# Variants of a minibinder against an Oceanospirillales redoxin

The target was a redoxin from Oceanospirillales, possibly a single domain of the protein. Its site combined an exposed strand with neighbouring loops and helices. The 73-residue binder paired a short strand with the target's and set three helices around it.

Target sequence: MSVFRRLSHWVLATLLTLTSAGLLAAEADSTKPQAPAFTLPLLDSTGLTGSEVSLSDYQGQVVYLDFWASWCTPCRKSLPWADALYQELKDQGFTVLAINLDEEQEMATEFLQEVPLSFPVLYDGTGTVPPQYQVVGMPTSYIVDRDGKLRAVHTGFNPASADQVADAIRTLIAGTGR

Starting binder sequence: SEEQEEEDEQVIKELFQQNGYMLWDDPKFLGLMDKLQQINKRLSQEEYMKLMKRIHAAYEEWQAEQEALEENQ

Predicted complex (target, then binder):
């Protein structure tokens, strides 16, 4: 709008075309839903730390939001993959938040003793967050952009989809104003 | 019902048998998410978690079969 105000015929045509073209561009960005909010206790290999983490604590970063459990066999591959990506990109406005769904917390802590992870792990043993994200299997992960909007979903784990996820994350990290 | 559970399981299997990566504005993904939301509305949290564990076990069996097929190529 403001870019075209200097020309009178542009102002009239801009009102009509900006309604069509400008709204389409803005709606493409604004049609991505806000990621559902949560606050969950932080978990490490020894148990709950006493701290809590909210998704909003990471506003301004690209977030790979991962749902996992110790009984999820593919998670033994996907979590180390996510940790390598985190170590590569963490200083560029990227994090991983991994939500554990084990009903028995000890199963999660035993897993973490075998599979060390450097990103935050959160505990949701009652499964309060999965319905908000429509999680119906594991691993399931979401890419959340710097504005807190959902951009993509990653279900299961295989090398081809993992590469697509990494490329999407690098693209979002490089973007400005997102 | 048992018939509804089979339909719900088929929707979820279709999601996991995809490429595994979908943009949020993909029309195919939006259609699947609508179906998943309708499933979620019908189930208690306990029923939801039981369904998720059952579907996950089926997904692991499918994935192992795909890996075996690739090794035989």
């Amino acid at each position: 709008m403001s870019v075209f105000r200097r020309l009178s015929h542009w102002v009239l045509a801009t009102l009509l075309t900006l309604t069509s073209a400008g709204l389409l561009a803005a709606e493409a960005d604004s049609t991505k839903p806000q990621a559902p909010a949560f606050t969950l206790p932080l978990l490490d290999s020894t148990g709950l730390t006493g701290s809590e983490v909210s998704l909003s604590d990471y506003q301004g970063q690209v977030v790979y939001l991962d749902f996992w459990a110790s009984w999820c066999t593919p998670c033994r591959k996907s979590l180390p993959w996510a940790d390598a990506l985190y170590q590569e990109l963490k200083d560029q406005g990227f994090t991983v938040l991994a939500i554990n769904l084990d009903e028995e917390q000890e199963m999660a802590t035993e897993f973490l003793q075998e599979v060390p992870l450097s990103f935050p792990v959160l505990y949701d043993g009652t499964g309060t967050v999965p319905p908000q994200y429509q999680v119906v299997g594991m691993p399931t992960s979401y890419i959340v952009d710097r504005d807190g909007k959902l951009r993509a979903v990653h279900t299961g784990f295989n090398p081809a989809s993992a590469d697509q996820v990494a490329d999407a994350i690098r693209t979002l990290i490089a973007g400005t104003g997102r | 019902s048992e018939e509804q559970e089979e339909e719900d399981e088929q929707v979820i299997k279709e999601l996991f048998q995809q490429n595994g990566y979908m943009l949020w504005d993909d029309p195919k993904f939006l259609g699947l998410m609508d179906k998943l939301q309708q499933i979620n509305k019908r189930l208690s949290q306990e029923e939801y978690m039981k369904l998720m564990k059952r579907i996950h076990a089926a997904y692991e069996e499918w994935q192992a079969e795909q890996e075996a097929l690739e090794e035989n190529q």

All structures and binding outcomes here were predicted by computer, not measured. Each variant was made from, and compared with, the best design up to that point, called the parent sequence.

1. Under Tyr21Leu and Trp24Phe, the predicted interface became neither stronger nor weaker. On the binder's strand, Leu21 lost the target's Ser161 and Ala168 but reached His154. In the following loop, Phe24 kept tryptophan's contacts, including the backbone hydrogen bond with target Arg151, and added Ala152. Smaller hydrophobic residues apparently sufficed, but neither was kept.

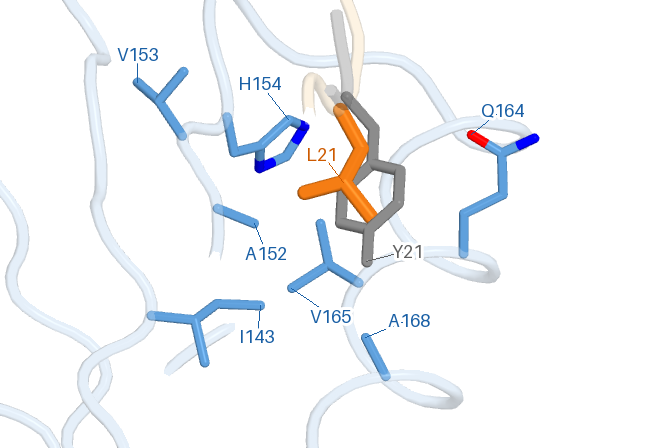
Tyr21Leu, with the old side chain gray, the new one orange, and target residues including Ala152, His154 and Val165 blue. Here and below, any dashes link polar atoms that lie close in one sampled model; the description keeps to bonds found in a majority of the models.

2. For the Met52Phe variant, predicted binding improved. Methionine in the binder's third helix had touched the target's Val135 and Val136; phenylalanine also reached Leu101, Gly137 and Met138. The broad ring probably covered this hydrophobic patch more fully. The mutation was carried forward.

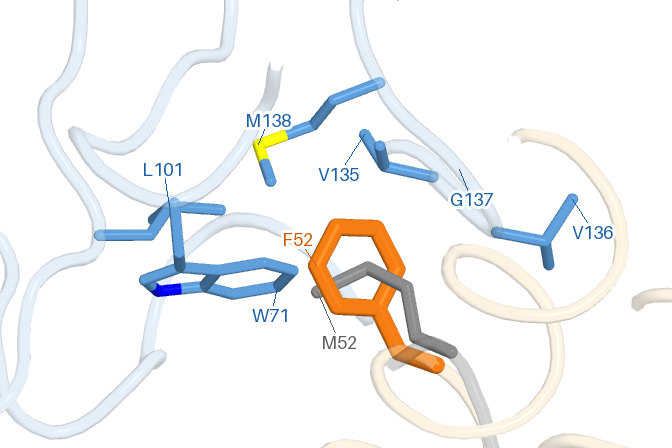
Met52Phe beside target Leu101, Val135, Val136 and Met138.

3. Tyr21Met made modelled binding no different. Methionine met the same target residues as the parent's tyrosine, Ala152, Gln164, Val165 and Ala168, suggesting that this surface needed no aromatic ring. The parent sequence stood.

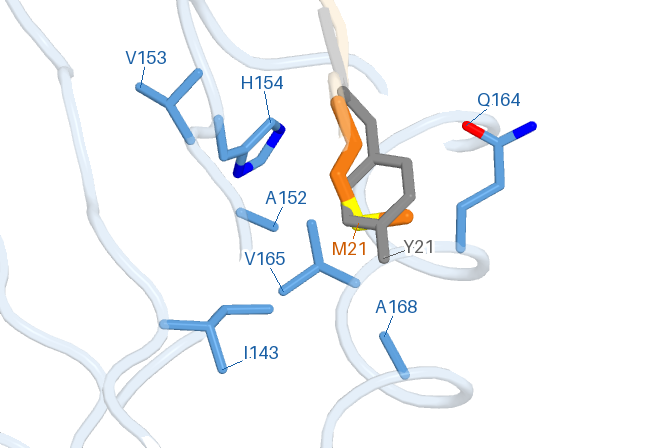
Tyr21Met beside target Ala152, Gln164, Val165 and Ala168.

4. Tyr21Met with Ile55Thr seemed to enhance predicted affinity. Position 21 again kept its contacts. In the third helix, Ile55 had only grazed the target's Val136, whereas the threonine hydroxyl formed a hydrogen bond to that residue's backbone. Since Tyr21Met alone had been neutral, Ile55Thr was the likely source of the gain. Both mutations were kept.

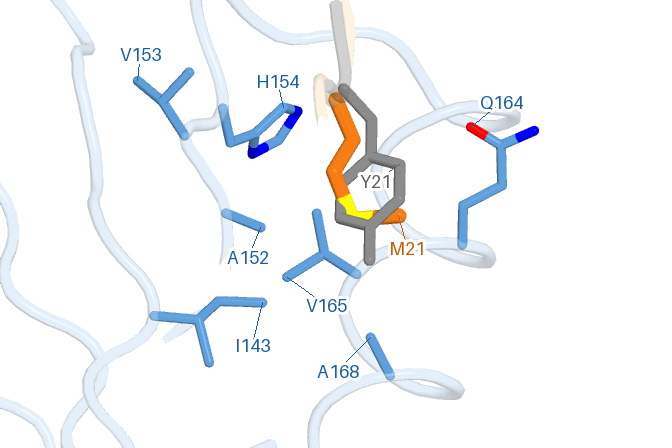
Tyr21Met with target Ile143, Ala152, Val165 and Ala168.

5. Under Phe29Leu, the computed interface became stronger. Both side chains, in the second helix, rested against the target's Val153, so the direct contact did not explain the gain. Neighbours may have settled differently: binder Trp24 replaced Met22 against target Val153, and binder Leu15 gained contact with target Thr155. Leucine joined the parent sequence.

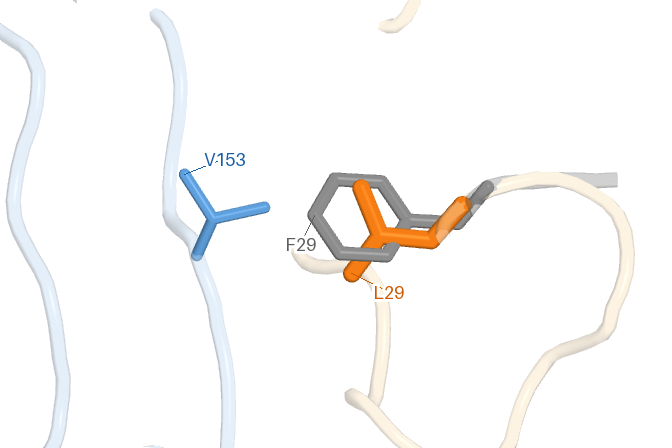
Phe29Leu beside target Val153.

6. For the Phe52Ala variant, predicted binding deteriorated sharply. The parent's ring had spanned the target's Trp71, Leu101 and Val135 through Met138, while alanine reached only Val136. A methyl group presumably left much of this hydrophobic patch unfilled. The salt bridge from binder Lys53 to target Glu103 also disappeared. Phenylalanine stayed.

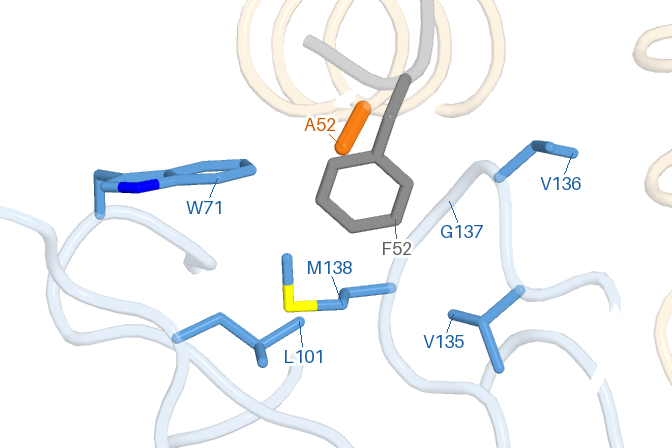
Phe52Ala beside target Trp71, Leu101, Val136 and Met138.

7. Phe16Met made modelled binding stronger. In this parent, Phe16 in the first helix only brushed the target's Thr155. Methionine lay against target Val136, Gly137 and Thr155, and its backbone formed a hydrogen bond to Thr155. A flexible chain may have fitted here more easily than a rigid ring. The mutation was adopted.

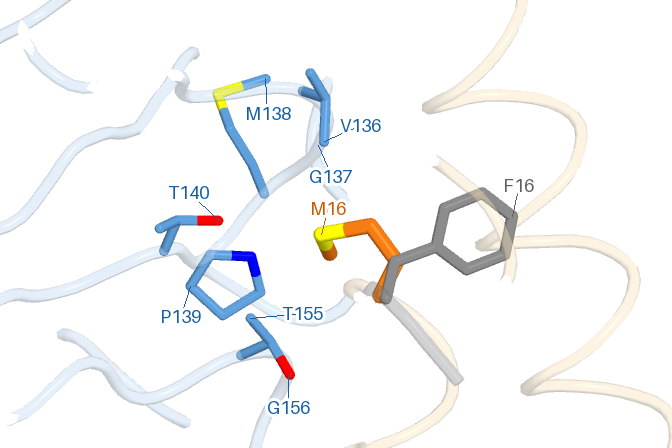
Phe16Met beside target Val136, Gly137 and Thr155.

8. Tyr48Ile seemed to diminish predicted affinity. From the third helix, tyrosine had leaned on the target's Pro130 and Pro131 and hydrogen-bonded to the backbones of Pro130 and Val135. Isoleucine held no lasting contact with the target, probably because it was shorter and lacked a hydroxyl. It was not kept.

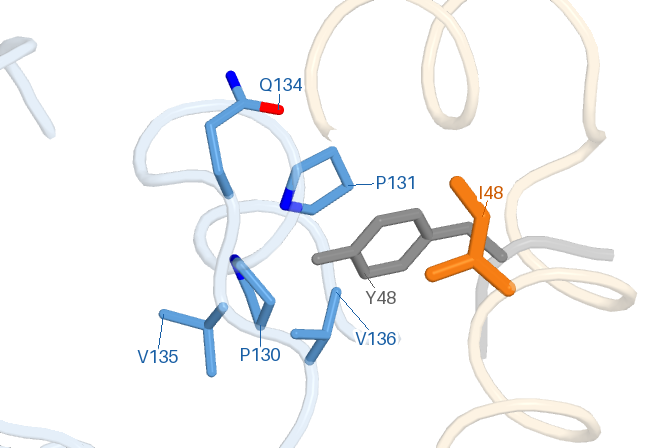
Tyr48Ile beside target Pro130, Pro131 and Val135.

9. Under Asn19Asp, the computed interface became neither stronger nor weaker. This binder loop residue hydrogen-bonded to the target's Thr155 and Asn158 through its own backbone, before and after, which probably explained why the added charge mattered little. Asparagine remained.

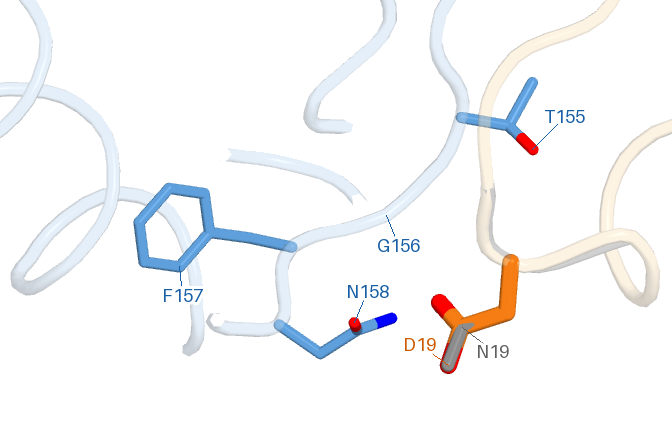
Asn19Asp beside target Thr155 and Asn158.

10. For the variant combining Phe52Met and Gln63Arg, predicted binding persisted essentially unchanged. Met52 lost the target's Trp71, Gly137 and Met138. Farther along the third helix, Arg63 settled against target Pro74, which glutamine had only skimmed. Arginine may have offset the loss of the ring, or the ring may have mattered less in this parent; the paired mutations left that unresolved. Neither was kept.

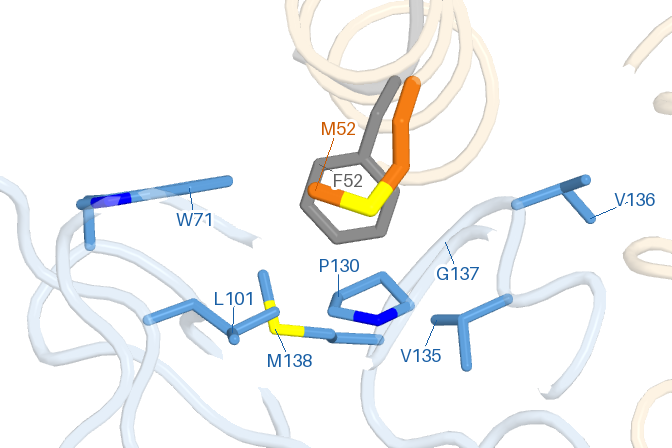
Phe52Met beside target Trp71, Leu101, Val136 and Met138.

11. Lys53Leu made modelled binding no different. Leucine in the third helix preserved the contact with the target's Trp71 but gave up the salt bridge to Glu103. That charge pair probably contributed little, as is common when water competes for the charges. Lysine stayed.

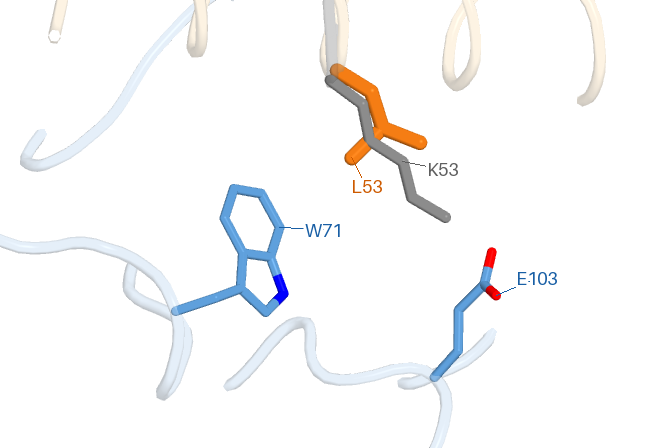
Lys53Leu beside target Trp71 and Glu103.

12. Gln37Phe seemed to leave predicted affinity intact. From the second helix, both residues scarcely reached the target's Gln134, so the added hydrophobic bulk apparently found nothing to cover. The parent sequence was retained.

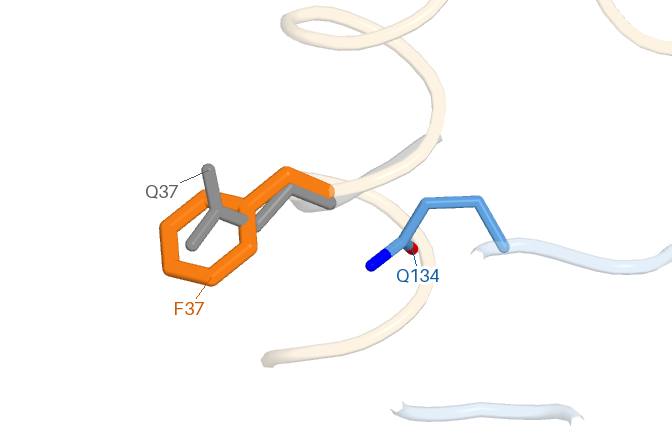
Gln37Phe beside target Gln134.

13. Under Tyr48Lys, the computed interface became weaker. Lysine still touched the target's Pro131 but lost tyrosine's hydrogen bonds to the Pro130 and Val135 backbones. Binder Asn40 also lost its hydrogen bond to target Pro131. Together with Tyr48Ile, this suggested that neither hydrophobicity nor length could replace a ring tipped with a hydroxyl. Tyrosine stayed.

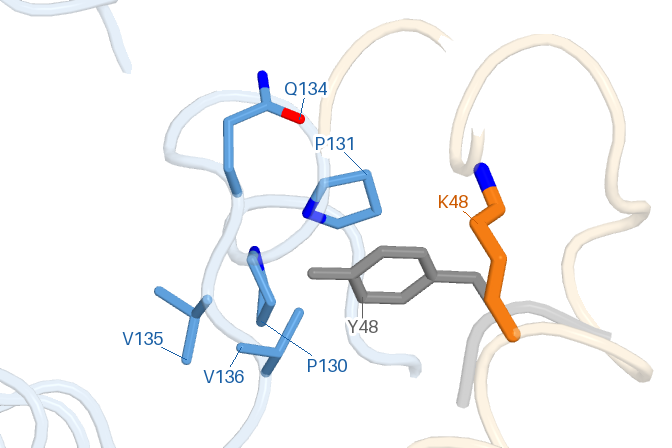
Tyr48Lys beside target Pro130, Pro131 and Val135.

14. For the Gln45Leu variant, predicted binding held steady. Glutamine in the third helix had hydrogen-bonded to the backbone of target Thr126 and touched Gly127 and Thr128. Leucine kept only Thr128 but added Pro131, perhaps an even exchange of polar for nonpolar contact. It was not carried forward.

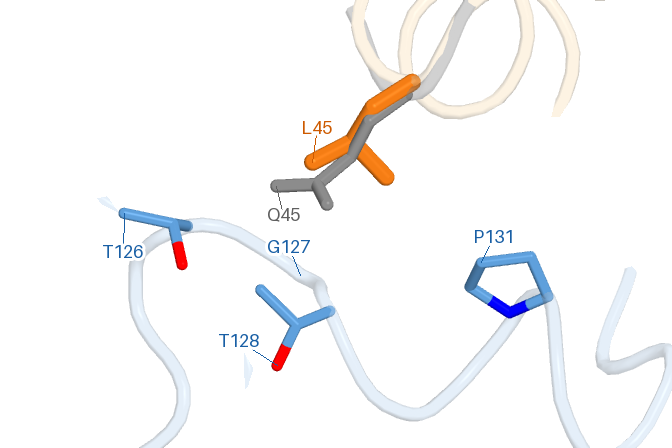
Gln45Leu beside target Thr126, Gly127, Thr128 and Pro131.

15. Gln37Lys made modelled binding no different. Lysine lay against the target's Gln134, which glutamine had hardly reached, but closer contact at this seemingly peripheral position brought no benefit. Glutamine remained.

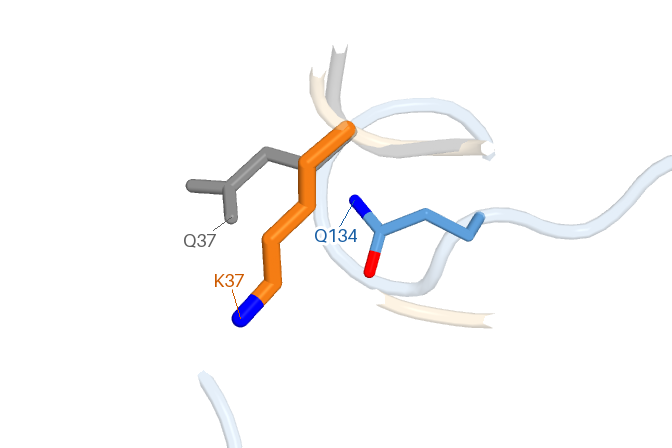
Gln37Lys beside target Gln134.

16. Met49His seemed to leave predicted affinity intact. Methionine in the third helix had rested on the target's Gly127 and Pro130; histidine instead hydrogen-bonded to the backbones of Thr126 and Gly127. The new bonds may only have balanced the lost packing, which included that of binder Gln45 against target Gly127 and Thr128. The parent sequence stood.

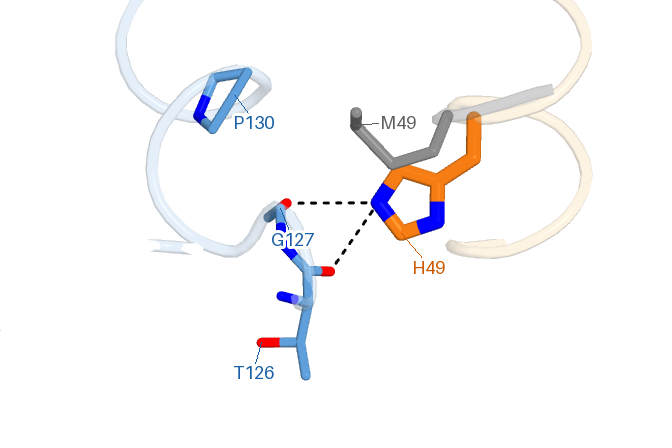
Met49His beside target Thr126, Gly127 and Pro130.

17. Under Gln18Lys, the computed interface became neither stronger nor weaker. Both residues, in the first helix, made only glancing contact with the target's Thr155, probably leaving the new charge facing solvent. The mutation was not kept.

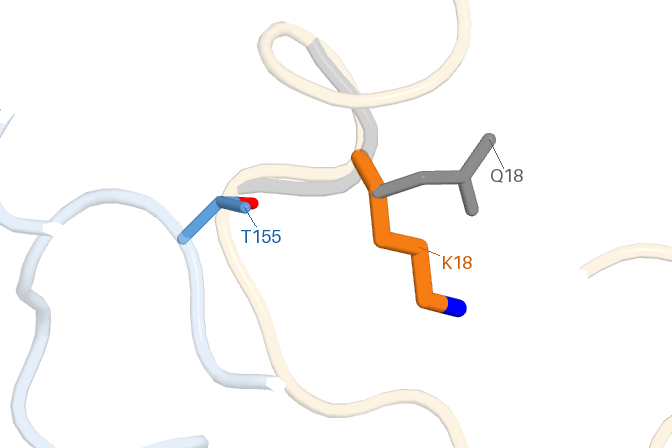
Gln18Lys beside target Thr155.

The best design overall was variant 7, which carried Phe16Met, Tyr21Met, Phe29Leu, Met52Phe and Ile55Thr. Its predicted binding was far better than that of the starting design, and its interface was modelled with confidence.

Final binder sequence: SEEQEEEDEQVIKELMQQNGMMLWDDPKLLGLMDKLQQINKRLSQEEYMKLFKRTHAAYEEWQAEQEALEENQ

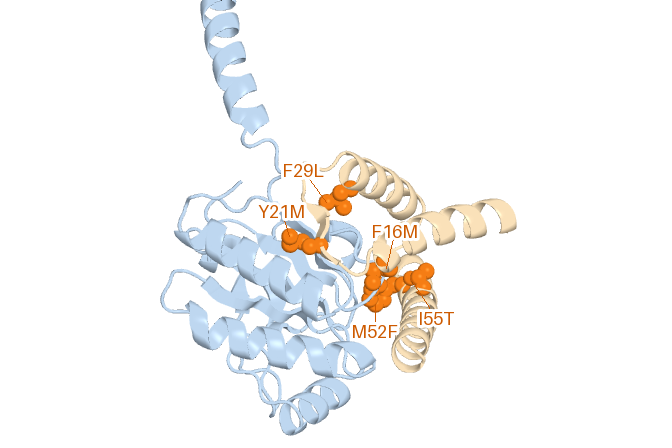
The final complex, with the target pale blue, the binder pale orange, and side chains that differ from the start as orange spheres.

The predictions favored a binder anchored through its third helix. Position 52 called for a large hydrophobic side chain over the target's Trp71, Leu101 and Val135 through Met138, with phenylalanine the best supported. Tyrosine at 48 and threonine at 55 offered hydroxyls to the target's backbone. Elsewhere on the binder, methionine at 16 and leucine at 29 were preferred to phenylalanine, so aromatic bulk helped only in particular places. Backbone hydrogen bonds from binder Gly20, Met22 and Trp24 held the target's strand, and positions 21 and 24 tolerated the smaller hydrophobic residues tried.

The models argued against shrinking binder position 52 to alanine or replacing Tyr48 with isoleucine or lysine. They showed no advantage in the mutations tried at 18, 19, 37, 45, 49 and 53, even where a new contact or hydrogen bond appeared.